Researcher: The target is a putative pre-16S rRNA nuclease from unclassified Candidatus Aminicenantes, possibly just one domain, with this sequence: MKSPPQKSHPNSSKPKRILGIDFGDKHIGLAISDPLGLTAQYLGKYTRGSTQEDLSYFQSLFVRFKIKEVVIGFPLSMNGQFNPRTEKTKEFARWLEKTFAKPVVLWDERLTTKQAQAILHEQKVDSRQRKKYEDGLAATLILANYLESKRRHEKDS

The starting design is a 94-residue minibinder: DEMFERVKEGMIEISKEVLEEFLDKLKEMGVTDPNDIQEMKDMVAAHLPNGIELLAMSDETDGELILMEYKLQLLANMNILLPRIRREFERKRQ

Here is the predicted structure of the unmutated complex.
């Protein structure tokens, strides 16, 4: 005798977030979108470890925030040419995409640097603190610019 | 605790300051219709970072540093909005 399956109410549909990354050789700056995908918030800096340590860290991050997509700042030289850091960034992006099966977008970060510097200049930030705040702004601005670009694309289509 | 509440109060004050600066920029762009101003205020309010979530995720213990970080994060998000608002305002004037 088979009973029809009872429909369960979903506990709730948790909003999925977008992770922003400012990639570096030793340190990775992180930002996360709010649950509605409207704003970017800085999460802090992760110091890279072994492949297994990186895997464990990002696994926990993807689970905690229900990450649906990643945007990574993509460094270019002032003349638009690739450099060794450009290739390392692409390798890391491929690793994330293959490992977690989520889209990973490369984002040109040249505008982001100008935006960070303008904010810090206007706020007259203490020179001793500028590097710390610039690093925090970089990850946030990468993600914030990406979120705005998505919204703009949806509106123009 | 008292530091937590003091930081939350500081975040409110910073939000007011940044909003006022943003509204001044809108007026410089020629936005004077009260309905347009209210619509843009609503858009800004929807894009405010969650200060309580940011405070909960921070491992910083110096309240002044937390507030400066909050202000910089808020400014980063608001500076992204300005070109979008300009485009929407210009679209309405066609």
């Amino acid at each position: 005798m088979k009973s029809p399956p009872q429909k369960s109410h979903p506990n709730s549909s948790k909003p999925k977030r977008i992770l922003g990354i400012d990639f570096g050789d030793k340190h990775i700056g992180l930002a996360i979108s709010d649950p509605l995908g409207l704003t970017a918030q800085y999460l802090g800096k992760y110091t890279r470890g072994s492949t297994q340590e990186d895997l464990s860290y990002f696994q926990s991050l993807f689970v905690r925030f229900k990450i649906k997509e990643v945007v990574i700042g993509f460094p270019l030289s002032m003349n638009g040419q690739f450099n060794p850091r450009t290739e390392k960034t692409k390798e890391f992006a491929r690793w994330l995409e293959k490992t977690f099966a989520k889209p990973v977008v490369l984002w040109d970060e040249r505008l982001t640097t100008k935006q960070a510097q303008a904010i810090l200049h206007e706020q007259k930030v203490d020179s001793r603190q500028r590097k710390k705040y610039e690093d925090g702004l970089a990850a946030t601005l990468i993600l914030a610019n990406y979120l705005e670009s998505k919204r703009r694309h949806e509106k123009d289509s | 605790d008292e530091m937590f509440e003091r930081v939350k109060e500081g975040m409110i004050e910073i939000s007011k300051e940044v909003l006022e600066e943003f509204l001044d920029k809108l007026k410089e762009m020629g936005v004077t219709d009260p309905n347009d101003i209210q619509e843009m205020k609503d858009m800004v309010a929807a894009h405010l970072p969650n200060g309580i979530e940011l405070l909960a995720m921070s491992d910083e213990t110096d309240g002044e540093l937390i507030l400066m970080e909050y202000k910089l994060q808020l400014l980063a998000n608001m500076n992204i909005l300005l070109p979008r608002i300009r485009r929407e305002f210009e679209r309405k004037r066609q």

How does it sit?

Modeller: All structures and binding changes here are computed predictions, not observations. Binder helix 2 lies along the target's strands and an adjoining loop, with N50 hydrogen-bonding to target Q41 and E53 pairing with target R17. Helix 3 mostly faces target helices, placing L72 against L120, Y133 and L137, and R84 and R87 in salt bridges with E148.

Researcher: The first trial combines Q73Y and I80Q. Binder Q73 packs against target Y42 and T140 and hydrogen-bonds to T140, while I80 rests on A144, N145 and E148. What happens?

Modeller: The variant is predicted to bind more weakly. Y73 keeps the packing but loses the hydrogen bond, and Q80 reaches only A144. Either loss could be responsible. The starting design remains the template, the best so far, on which the next trial builds.

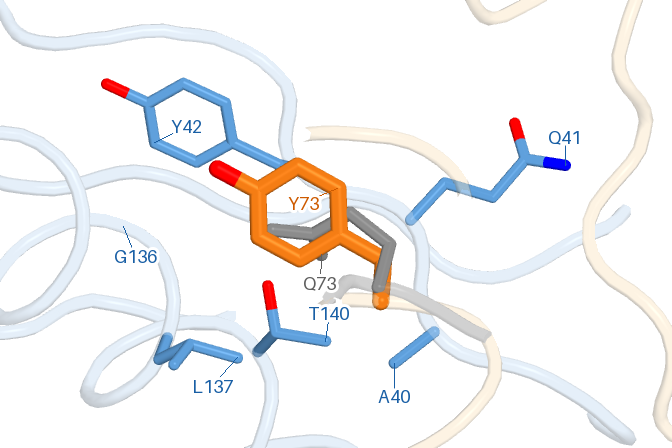
Q73Y near target Y42 and T140, with the old side chain gray, the new one orange and target residues blue. Only one of the repeated predictions is pictured each time, with dashes for its possible hydrogen bonds; the text counts only contacts that most of the models share.

Researcher: What about K25E with I80P? K25, in helix 1, has no lasting target contact, and I80 has those same three neighbors.

Modeller: The modelled interface improves, and both substitutions enter the template. P80 touches the same three residues, E25 touches none, and binder N79 gains a hydrogen bond to target Q115. Proline usually strains a helix, so it may subtly reseat this one, but neither substitution can be credited alone.

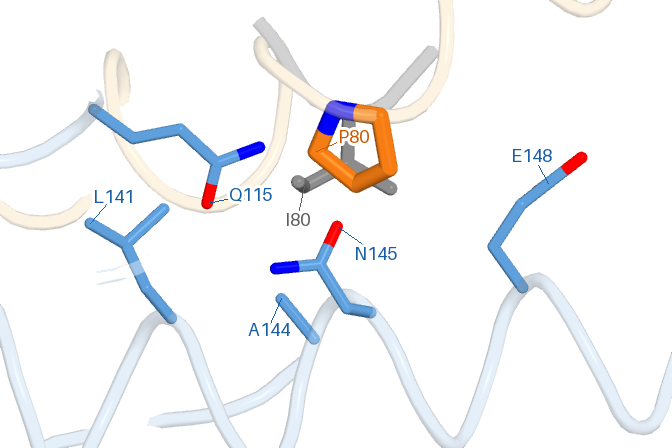
I80P beside target A144, N145 and E148.

Researcher: Take E69M and L75H. E69 only grazes target Y42 and Y133, and L75 lies against I119 and Q123.

Modeller: Predicted binding is essentially unchanged, so the template stays. M69 packs against Y42, and H75 keeps leucine's neighbors while hydrogen-bonding to Q123. Binder Q73, however, loses hold of target T140, so gains and losses may cancel.

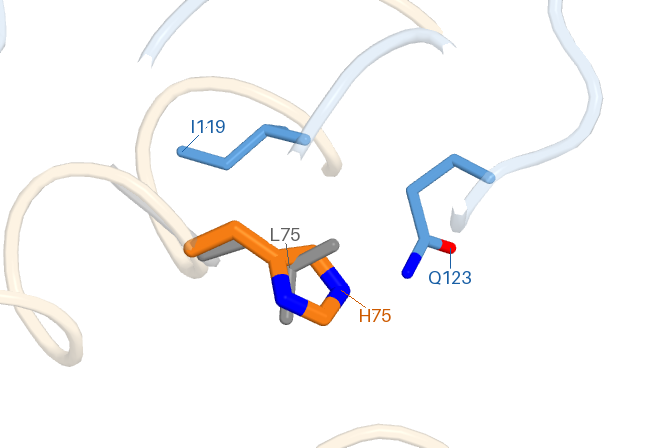
L75H next to target I119 and Q123.

Researcher: And L72F with Q73R? L72 sits among target L120, Q123, Y133 and L137. Q73 packs against Y42 and T140, hydrogen-bonding to T140 and the Y42 backbone.

Modeller: The pair is predicted to weaken binding greatly, and neither is kept. No reliable bound arrangement emerges, so there are no new contacts to read. Two larger side chains may overcrowd this stretch.

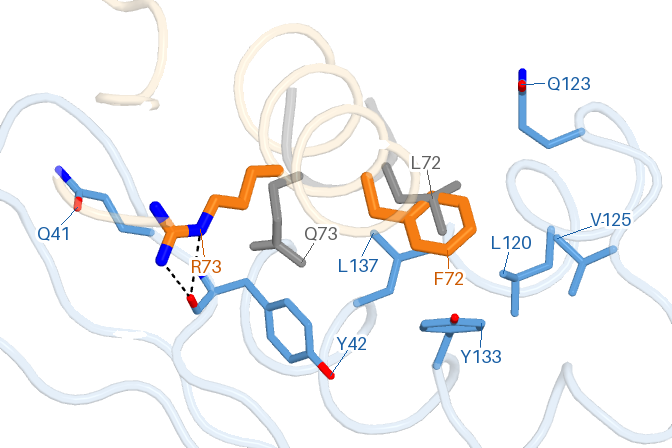
L72F and Q73R among target Y42, L120, Y133 and L137.

Researcher: How do N50E and K71F fare? N50 now just brushes target Q41, and K71 both touches and hydrogen-bonds to Q123.

Modeller: They are computed to be strongly unfavorable and are dropped. The binder's placement is again uncertain. Phenylalanine cannot make lysine's hydrogen bond, and glutamate could bring negative charge near target D34, but both explanations are conjecture.

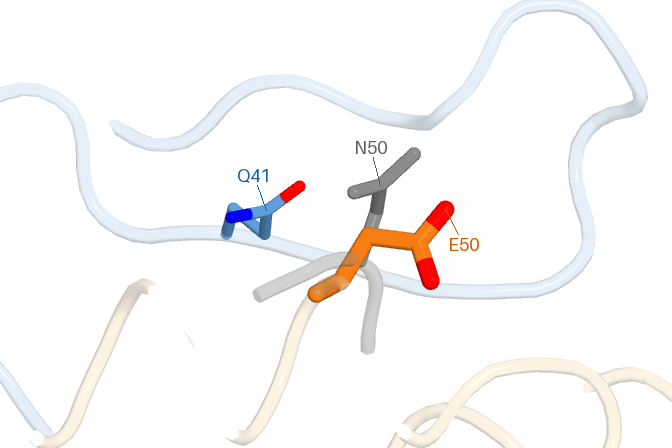
N50E near target Q41, with the variant laid onto the earlier design's pose.

Researcher: Suppose Q73L comes alone, replacing the glutamine that bonds to target T140 and the Y42 backbone.

Modeller: The modelled interface deteriorates, so Q73 stays. Leucine touches only target Q41, giving up both Y42 and T140. This site seems to suit a side chain that can pack and hydrogen-bond at once, consistent with the tyrosine variant.

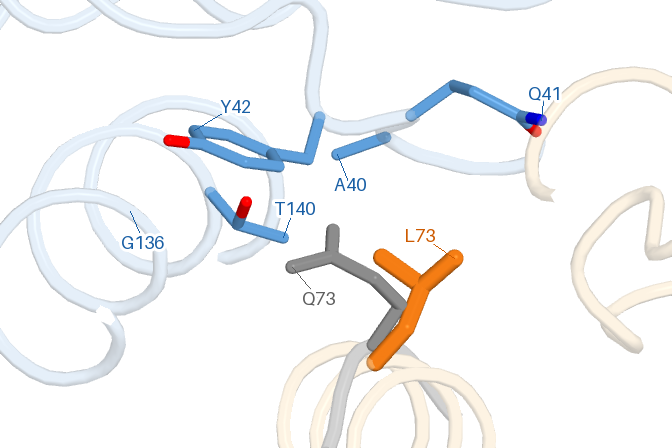
Q73L near target Q41, Y42 and T140.

Researcher: What does L72I do, where leucine contacts target L120, Q123, Y133 and L137?

Modeller: It is predicted to weaken binding and is set aside. Isoleucine retains Y133 and L137 but misses L120 and Q123. It is similarly hydrophobic but branches closer to the backbone, so shape probably matters here.

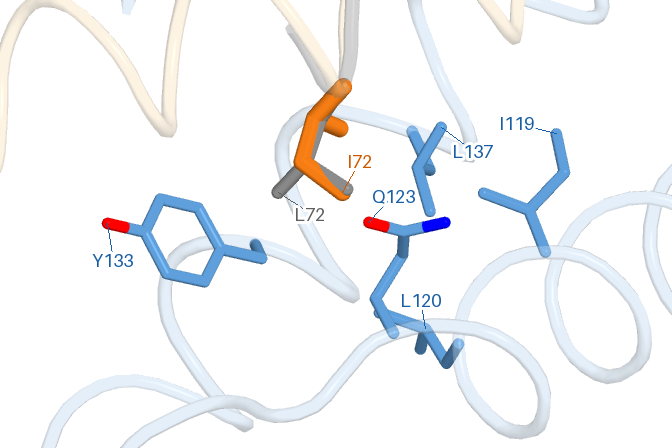
L72I among target L120, Q123, Y133 and L137.

Researcher: Consider A76H. The alanine lies against target T140 and L141.

Modeller: This design is predicted to bind more weakly, and A76 is retained. Histidine contacts I119 and L141, and the binder shifts. Binder L75 leaves target I119, and Q73 loses its bond to T140. The ring probably needs more room than the site offers.

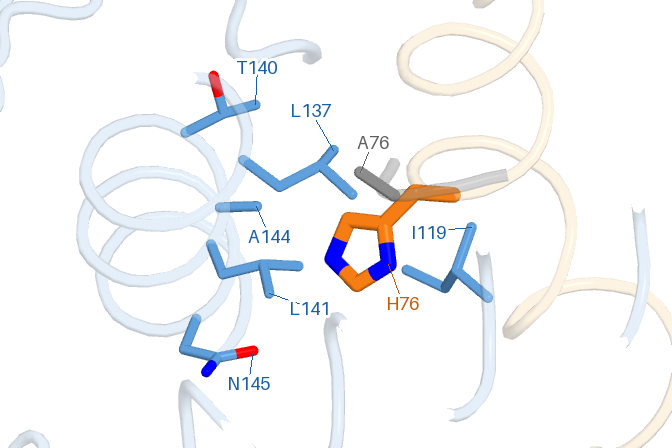
A76H near target I119, T140 and L141.

Researcher: In helix 2, what about M43A with H47F? M43 has no consistent target contact, and H47 only skims L38, T39 and R151.

Modeller: That variant is predicted to bind much more tightly and becomes the template. F47 packs against target T39 and Q41, while A43 just grazes T39. Binder A46 now meets D34 and L38, and N50 hydrogen-bonds to R17. The phenyl ring may seat helix 2 better, though removing methionine's bulk could also contribute.

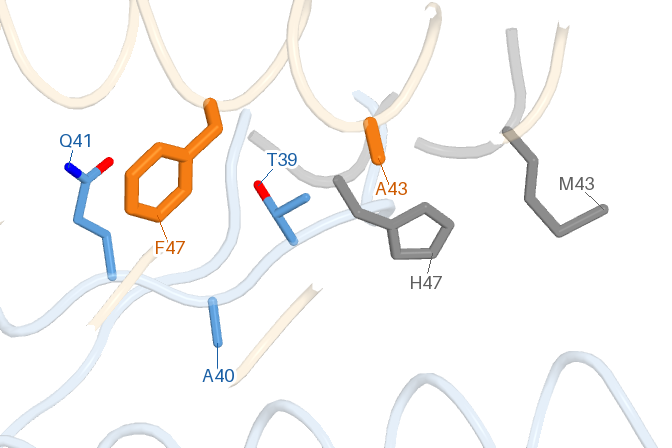
H47F and M43A by target T39, A40 and Q41, with the old binder laid onto the new pose.

Researcher: Then N50Y with L72E? N50 hydrogen-bonds to target R17 and Q41 and touches D34. L72 contacts L120, Q123, V125, Y133 and L137.

Modeller: The modelled interface deteriorates sharply, with no dependable binding position, and the template is unchanged. Burying a carboxylate in a largely hydrophobic pocket is probably costly, and tyrosine may be too large at 50. Their effects cannot be separated.

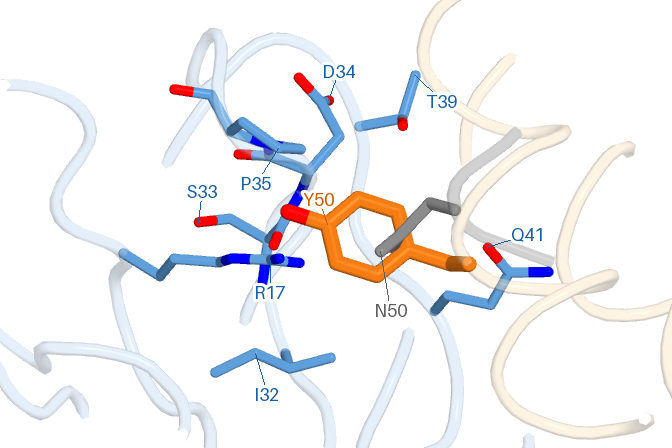
N50Y near target R17, D34 and Q41, with the variant laid onto the earlier design's pose.

Researcher: What of L54A? That leucine nestles against target I32, Q41 and F65.

Modeller: It is computed to be highly unfavorable, so L54 stays. Alanine makes no sustained contact, and binder A46, F47 and N50 each lose an interaction too. Leucine appears to anchor helix 2 on a hydrophobic patch that a methyl group cannot reach.

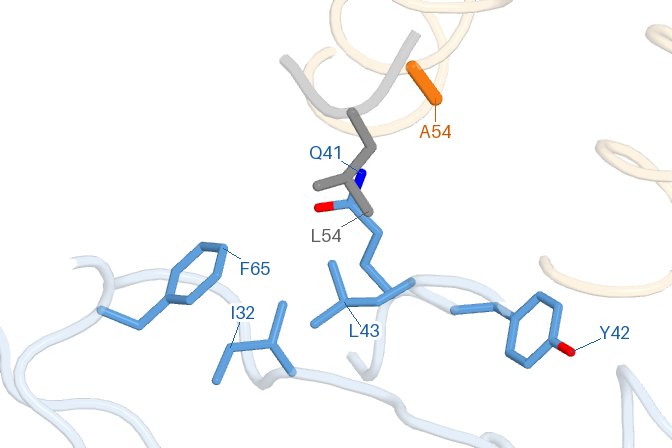
L54A facing target I32, Q41 and F65.

Researcher: How about A46M and A56V? A46 rests on target D34 and L38, whereas A56 has no regular target partner.

Modeller: Together they are predicted to weaken binding substantially, and both are discarded. M46 adds target L36 to its neighbors, and V56 still makes no steady contact, so the contacts don't explain the result. Crowding at 46 or valine's poorer fit in a helix might.

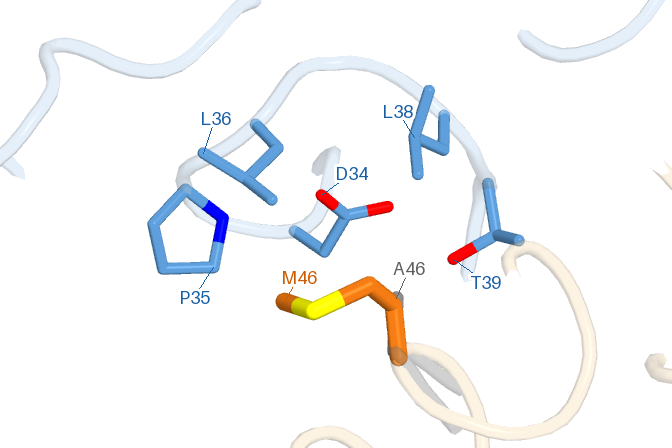
A46M against target D34, L36 and L38.

Researcher: What does N50L do alone, in place of the asparagine that bonds to target R17 and Q41 and touches D34?

Modeller: Binding is predicted to stay about level, and the template keeps N50. Leucine packs against I32, S33, D34 and Q41, and the backbone hydrogen bond to Q41 passes from binder G51 to F47. Broader packing apparently compensates for asparagine's hydrogen bonds.

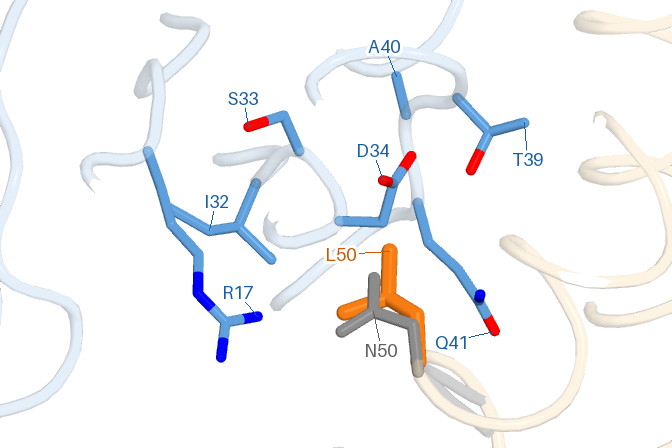
N50L among target R17, I32, S33, D34 and Q41.

Researcher: And F47N, where the ring lies on target T39 and Q41?

Modeller: The variant is predicted to bind far more weakly, so F47 remains. Asparagine scarcely reaches T39, binder N50 loses both hydrogen bonds, and A46 leaves target D34. This suggests that the ring also holds its neighbors in place.

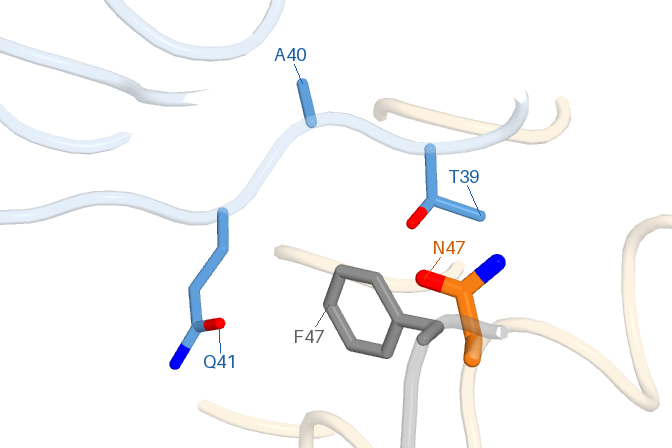
F47N beside target T39, A40 and Q41.

Researcher: What about P80I, which restores the starting residue? The proline now makes only glancing contact with target N145 and E148.

Modeller: It is predicted to strengthen binding and joins the template. Isoleucine packs against A144, N145 and E148, and it restores a backbone NH for the helix. The earlier gain may therefore have come from K25E, or proline may have suited only the earlier pose.

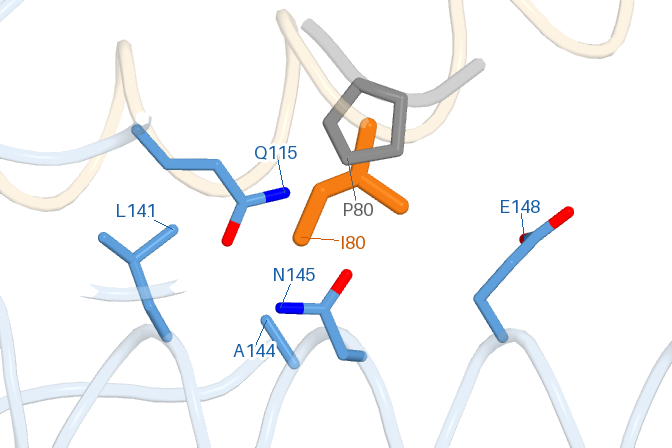
P80I beside target A144, N145 and E148.

Researcher: Which design is best overall?

Modeller: This last one, carrying K25E, M43A and H47F. It has a confidently modelled interface and is predicted to bind much more tightly than the start: DEMFERVKEGMIEISKEVLEEFLDELKEMGVTDPNDIQEMKDAVAAFLPNGIELLAMSDETDGELILMEYKLQLLANMNILLPRIRREFERKRQ

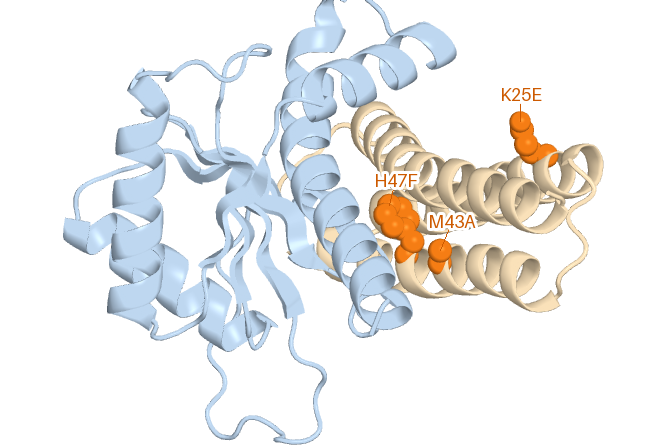
The final complex, with the target pale blue, the binder pale orange and side chains that differ from the start as orange spheres.

Researcher: So what does this target want from a binder?

Modeller: On binder helix 2, the predictions favor phenylalanine at 47 against target T39 and Q41, and leucine at 54 against I32 and F65. Position 50 accepts either a hydrogen-bonding asparagine or a well-packed leucine. On helix 3, they favor leucine at 72 in the pocket formed by target L120, Y133 and L137, glutamine at 73 by Y42 and T140, a small alanine at 76 against L141, and isoleucine at 80 over A144, N145 and E148.

They argue against small side chains at 47 and 54, isoleucine at 72, leucine at 73 and histidine at 76. With less certainty, because those substitutions come in pairs, they also disfavor charge or extra bulk at 50, 72 and 73, and a long side chain at 46.